Designing a helical minibinder against an Rrf2 family regulator

This site posed a problem of mixed chemistry. Its helices and loops carried oily side chains, which favor burial, close beside charged ones, which need water or a suitable partner. The target was an Rrf2 family transcriptional regulator from the Bacteroidota/Chlorobiota group, and the binder had two helices. All structures here were modeled, and every effect on binding is a prediction rather than a measurement.

Target sequence: MSVFFSRQCEYAIQSIIYLAQKKEGQLTTIKEISSHLKIPFHFLGKIFQKLSRKKLLRSMKGVSGGFCLAKPADEIVLMDIILAVDGPDVMNLCVLGYKECSKTEPCPMHDEWKETKETFFASLNRKNIRAIGKNMKKEGYVGT

Starting binder: DPEDEDEYNVQARRMLKLQYDLKREAKKAVRAMRKGDGKKAEKALERIRKILKQIRELARRINQ

Backbone model:
Amino acid sequence: MSVFFSRQCEYAIQSIIYLAQKKEGQLTTIKEISSHLKIPFHFLGKIFQKLSRKKLLRSMKGVSGGFCLAKPADEIVLMDIILAVDGPDVMNLCVLGYKECSKTEPCPMHDEWKETKETFFASLNRKNIRAIGKNMKKEGYVGT
Amino acid sequence: DPEDEDEYNVQARRMLKLQYDLKREAKKAVRAMRKGDGKKAEKALERIRKILKQIRELARRINQ
């Protein structure tokens, strides 16, 4: 659905930004994150397993368990999250969300979209999650 | 320097807004194409093109 990255990836970004606001090492439950961000509990479970496999989250089981960032938020860029959730094939998506433009006539947006993707993804390696979360919270933009 | 940080903050906020706007217009374009509404589809595609231009311009400033 999303143009640059999936709905799962959007949820992952929001969750990591939320976790970045916690004290370093503070464990947060999926239940809390699900309630705060209004994301279905089971959906977050799948997403968080992907993020843990890519060493973006750390988990602990049990009554006092939960999730926290596996490394400082200023060491996580948006591209890390996109690749962990959607994989490298996300860069091949059409602007309308189609998987492969080569199976149809080239869409009228093809060249403009290609240039935009290259420029956009380059910029994602320059912004860390702490900076993005701070700005979004300050403007009240996140979640609207 | 606080002025440099403020410029960075403005750029970051604008990029995320453009991404959300692009997502909204892409949904409109797909919906219109499914309905066979060529007029609405073309209008949404025109808005997408303008948003893509703004994203490229902003990303070049960020990459600078």

1. The first mutant changed binder Tyr8 to Leu and Ile55 to Phe. Neither had assignable contacts, because the starting design lacked a reliable placement on the target. Predicted binding was essentially unchanged. The mutant's placement was just as uncertain, and the starting design stayed.

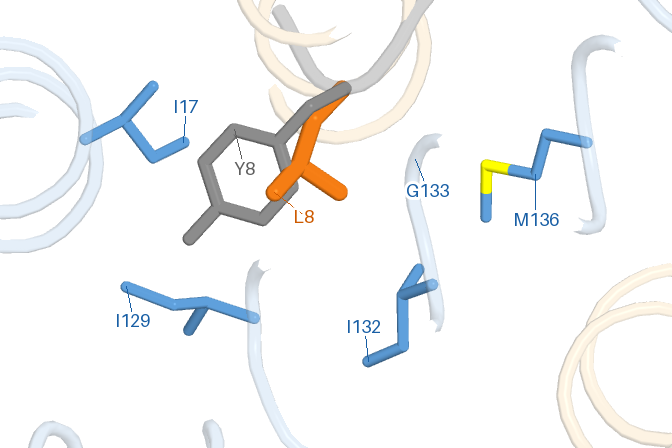
Tyr8 to Leu near target Ile17, Ile132 and Met136, with the old binder overlaid on the new pose, the old side chain gray, the new one orange and target residues blue. Each close-up shows one of several predicted models, with close polar atoms joined by dashes; a bond that most other predictions lack is treated as absent in the text.

2. Arg49, with no established partner in the second helix, became Met. The substitution was computed to be neutral. Met49 lay against target Met109 and Glu112, but these contacts brought no evident advantage, and it was not kept.

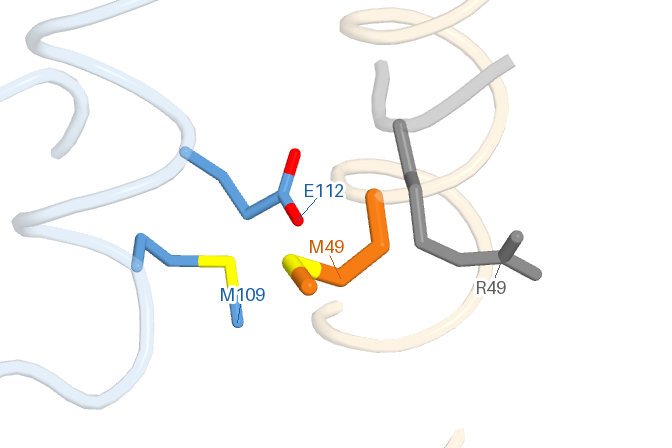
Arg49 to Met, with target Met109 and Glu112.

3. In the first helix, Gln19, also without known contacts, was shortened to Asn. Predicted binding hardly moved. Asn19 rested on target Phe4 and hydrogen-bonded to its backbone, yet the starting sequence remained the best design so far.

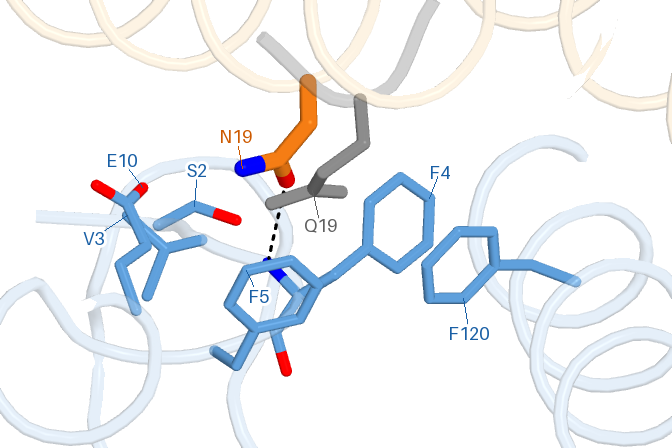
Gln19 to Asn, with target Ser2, Val3, Phe4 and Phe5.

4. Ala26 to Tyr was paired with Leu52 to Ile, at positions whose contacts were still undefined. This mutant was predicted to bind more weakly and was dropped. It also lacked a trustworthy pose, so neither substitution could be singled out.

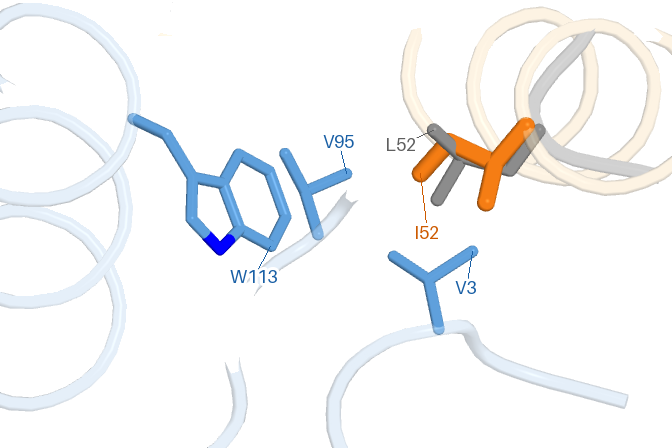
Leu52 to Ile near target Val3, Val95 and Trp113, with the old binder overlaid on the new pose.

5. Ile62, near the end of the second helix and without an assigned partner, became Val. The mutant was predicted to bind far more tightly and became the best design so far. Val62 only grazed target Ser123, which did not explain so large an effect. Removing one carbon may have helped the whole binder settle into a defined position.

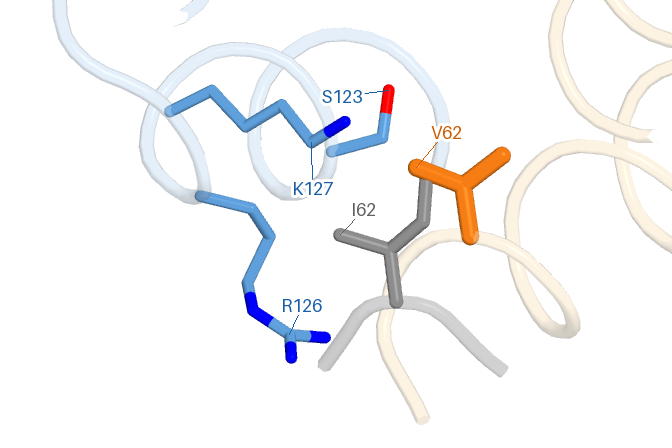
Ile62 to Val, with target Ser123, Arg126 and Lys127.

6. Lys23, which lay against target Val3, was changed to Tyr. The computed effect was negligible. The ring reached target Met1 as well as Val3, while binder Gln19 left target Ser2 and Val3 for Phe120. Gains and losses may have balanced, and Lys23 stayed.

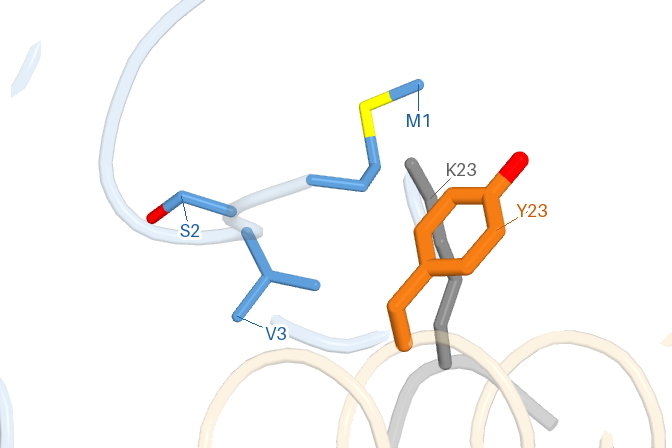
Lys23 to Tyr, with target Met1, Ser2 and Val3.

7. Ala12, in the first helix, made no consistent contact before it was changed to Phe. The substitution was computed to be favorable and was carried forward. Phe12 packed against target Leu78, Phe120 and Leu124, while binder Tyr8 gained contacts with target Ser123, Lys127 and Ile132. The ring probably covered a hydrophobic patch that a methyl group could not reach.

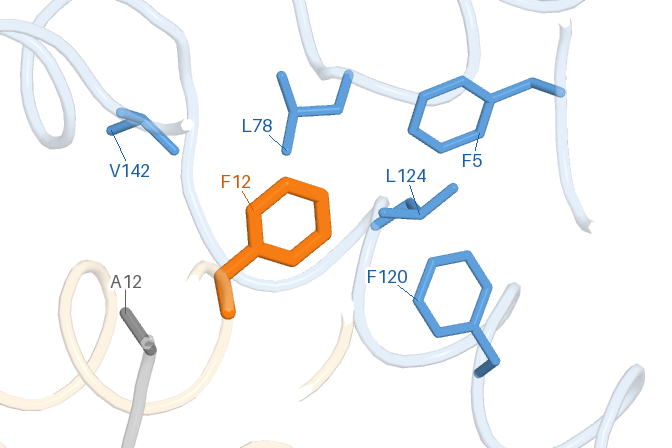
Ala12 to Phe, with target Leu78, Phe120 and Leu124.

8. This mutant combined Leu45 to Glu with Arg60 to Met. Leu45 had rested on target Pro108 and Met109, and Arg60 had formed a salt bridge with target Glu115. Binding was predicted to stay about the same, and neither was adopted. Glu45 kept the same neighbors, while Met60 merely brushed target Thr119. The lost salt bridge seemed dispensable, unless the two effects canceled.

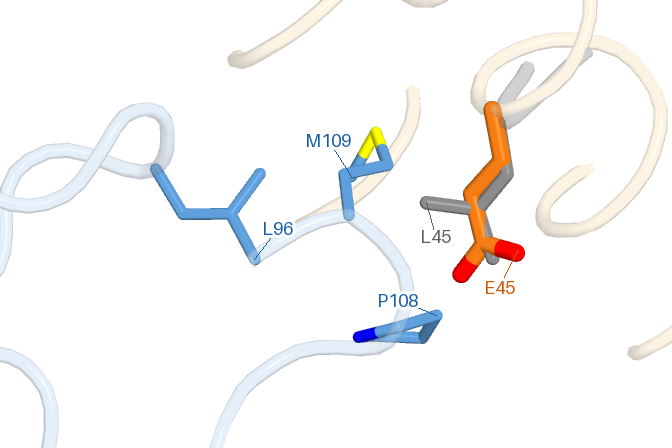
Leu45 to Glu, with target Leu96, Pro108 and Met109.

9. Ala59, which sat against target Thr119, became Asn. The substitution was computed to be strongly unfavorable and was discarded. Asn59 hydrogen-bonded to Thr119 and touched target Phe120, but binder Phe12, Gln19 and Lys23 lost their respective contacts with target Phe120, Phe4 and Met1. A larger, polar group at this close approach probably displaced the binder, costing more than the hydrogen bond returned.

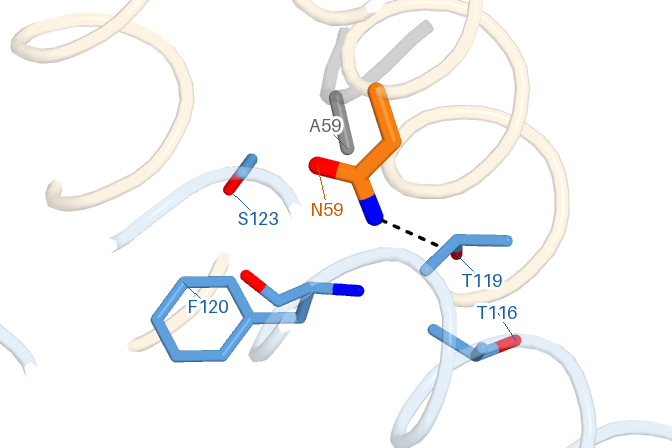
Ala59 to Asn, with target Thr116, Thr119, Phe120 and Ser123.

10. Lys23, now touching target Met1 and Val3, was changed to Asn. Predicted binding was similar, so lysine remained. Asn23 kept the Val3 contact and hydrogen-bonded to the backbone of Met1. With Lys, Tyr and Asn all comparable, this position appeared tolerant.

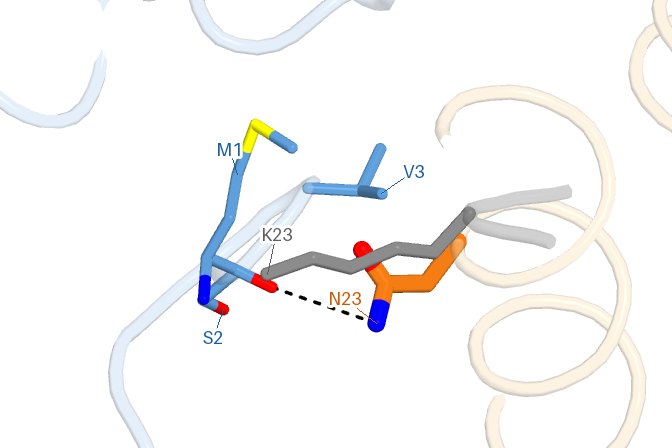
Lys23 to Asn, with target Met1, Ser2 and Val3.

11. Tyr8 to Glu came with Arg56 to Ser. Tyr8 had packed on target Arg126, Lys127 and Ile132 and hydrogen-bonded to the Ser123 backbone. Arg56 had lain along target Glu115 and Thr116, making a salt bridge and a hydrogen bond, respectively. The mutant was predicted to bind more weakly and was set aside. Glu8 scarcely reached Lys127, and Ser56 retained only the hydrogen bond. Lost packing or lost charge pairing could have been responsible.

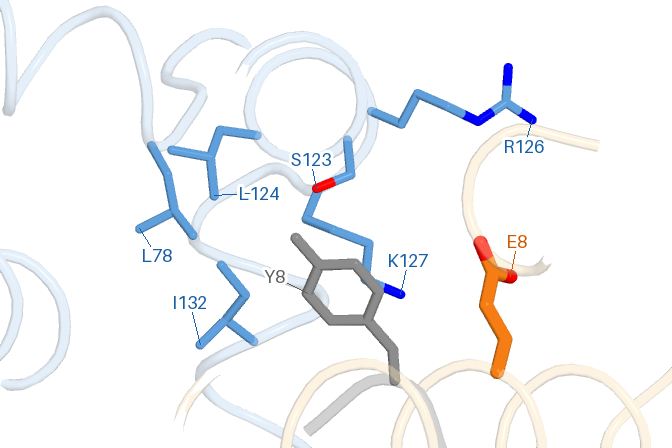
Tyr8 to Glu, with target Ser123, Arg126, Lys127 and Ile132.

12. At the start of the first helix, Pro2 and Glu5 both became Asp. Pro2 had no steady partner, and Glu5 had touched target Ala131 and Asn135. The pair was computed to be favorable and joined the best design so far. Asp2 formed a salt bridge with target Lys134, and Asp5 formed one with target Lys127 while staying against Ala131. Matching these positive charges probably helped, although the separate contributions were unknown.

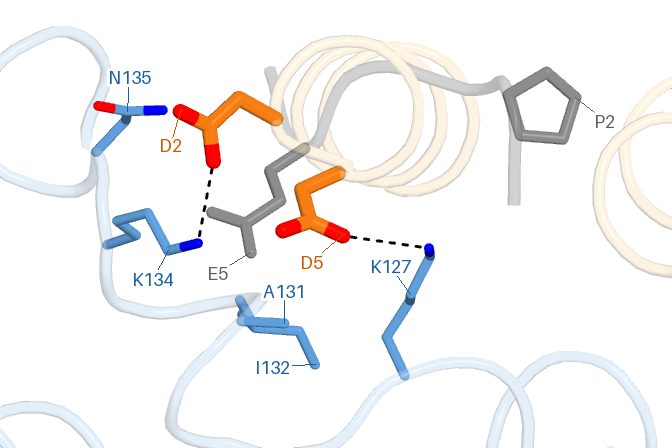
Pro2 to Asp and Glu5 to Asp, with target Lys127, Ala131, Lys134 and Asn135.

13. Ala29, in marginal contact with target Leu96, was enlarged to Tyr. No clear change in binding was predicted, and alanine stayed. Tyr29 packed on Leu96, but binder Ala26 lost its contact there, so one interaction may simply have replaced another.

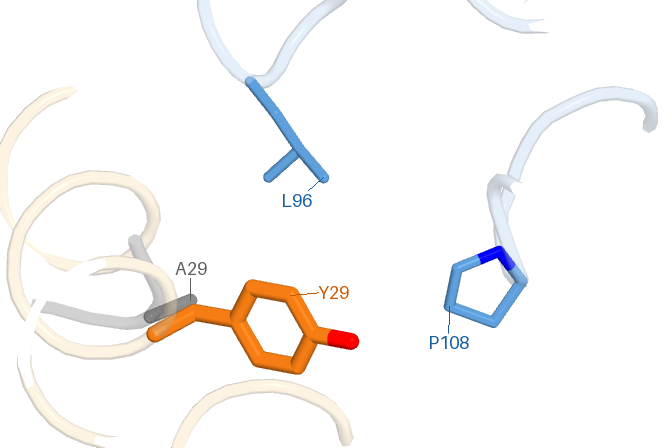
Ala29 to Tyr, with target Leu96 and Pro108.

14. Leu22, nestled against target Val3 and Val95, became Trp. This mutant was predicted to bind more weakly and was not retained. Trp22 added contacts with target Phe4 and Trp113 and a hydrogen bond to the Val95 backbone, while binder Leu45 lost target Pro108. The contacts alone did not explain the decline, but the bulky ring may have strained the fit.

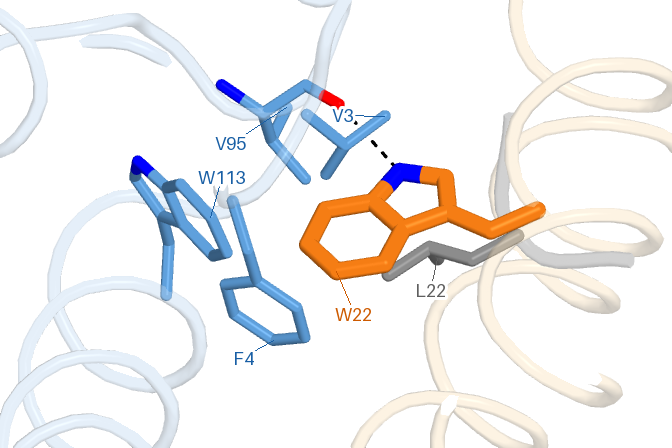
Leu22 to Trp, with target Val3, Phe4, Val95 and Trp113.

15. Leu52 to Met was combined with Ile55 to Val. Leu52 had packed on target Glu112, Trp113 and Thr116, and Ile55 on target Phe4 and Thr116. The pair was computed to be neutral and was left behind. Both kept those partners, with Met52 adding target Met109 and Val55 adding target Phe120. Similar hydrophobic groups apparently served equally well.

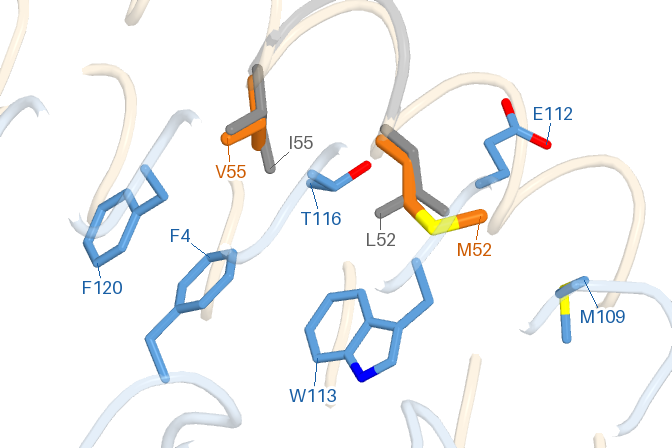
Leu52 to Met and Ile55 to Val, with target Phe4, Met109, Glu112, Trp113, Thr116 and Phe120.

16. Ala29, still only skimming target Leu96, was changed to Gln. Predicted binding held level, and the substitution was not adopted. Gln29 packed on Leu96 as tyrosine had, suggesting that extra contact here mattered little. Elsewhere, binder Arg13 lost its salt bridge with target Glu139.

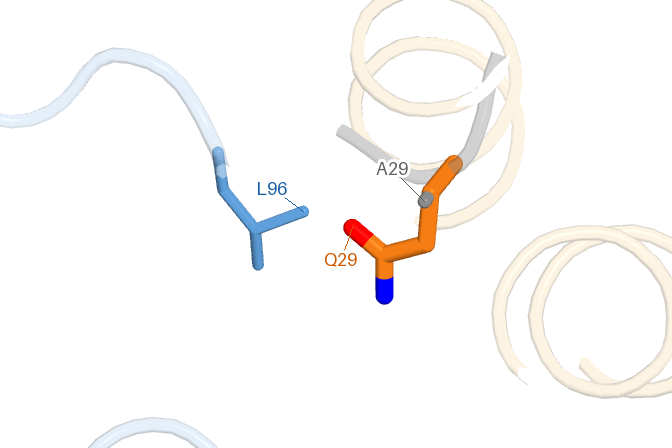
Ala29 to Gln, with target Leu96.

17. Arg13 to Leu was paired with Gln19 to Gly. Arg13 had formed a salt bridge with target Glu139 and a hydrogen bond to the Gly140 backbone. Gln19 had packed on target Ser2 and Phe4 and hydrogen-bonded to Ser2 and the Val3 backbone. The mutant was predicted to bind more tightly, and both were kept. Leu13 packed against target Met136, Glu139 and Tyr141, while Gly19 lightly touched target Met1 through Phe4. Binder Asn9 also gained contact with Met136, though Phe12 lost target Phe120. Hydrophobic burial at position 13, extra room at position 19, or both may have outweighed the lost polar bonds.

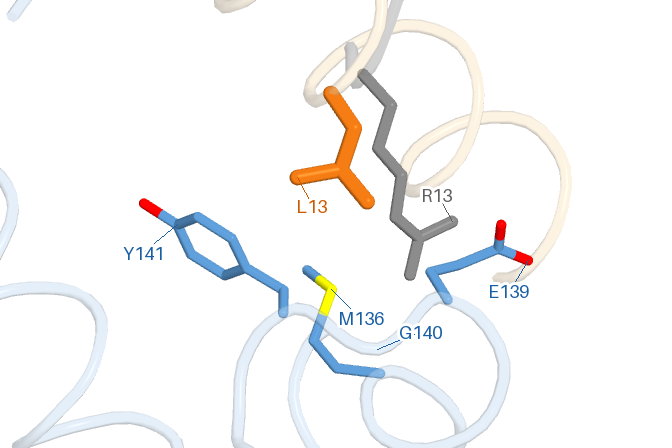
Arg13 to Leu, with target Met136, Glu139, Gly140 and Tyr141.

That mutant was the best design overall, carrying Asp2, Asp5, Phe12, Leu13, Gly19 and Val62. It had a confidently modeled interface and was predicted to bind far more tightly than the starting design.

Final binder: DDEDDDEYNVQFLRMLKLGYDLKREAKKAVRAMRKGDGKKAEKALERIRKILKQIRELARRVNQ

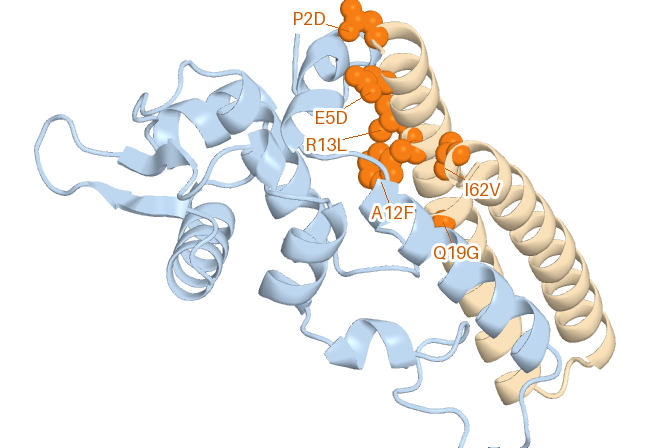
The final complex, with the target pale blue, the binder pale orange and side chains that differ from the start as orange spheres.

For this target, the predictions favored a hydrophobic binder face with matched charges at its edge. In the first helix, that meant an aromatic ring at position 12 against target Leu78 and Leu124, and a moderately sized leucine at position 22 against target Val3 and Val95. In the second, they favored a small Ala59 against target Thr119 and Val over Ile at position 62, with aliphatic residues at 52 and 55 covering target Trp113, Thr116 and Phe4.

Other preferences were supported only in pairs. These were binder Asp2 and Asp5 facing target Lys134 and Lys127, Leu13 on target Met136 and Tyr141 together with Gly19, and retention of Tyr8 near target Ile132 together with Arg56 near target Glu112 and Glu115. Binder positions 23 and 29 tolerated varied side chains. The predictions argued against Asn at 59, Trp at 22, and shortening Tyr8 and Arg56 together. An added contact or hydrogen bond was not, on its own, enough to expect tighter binding.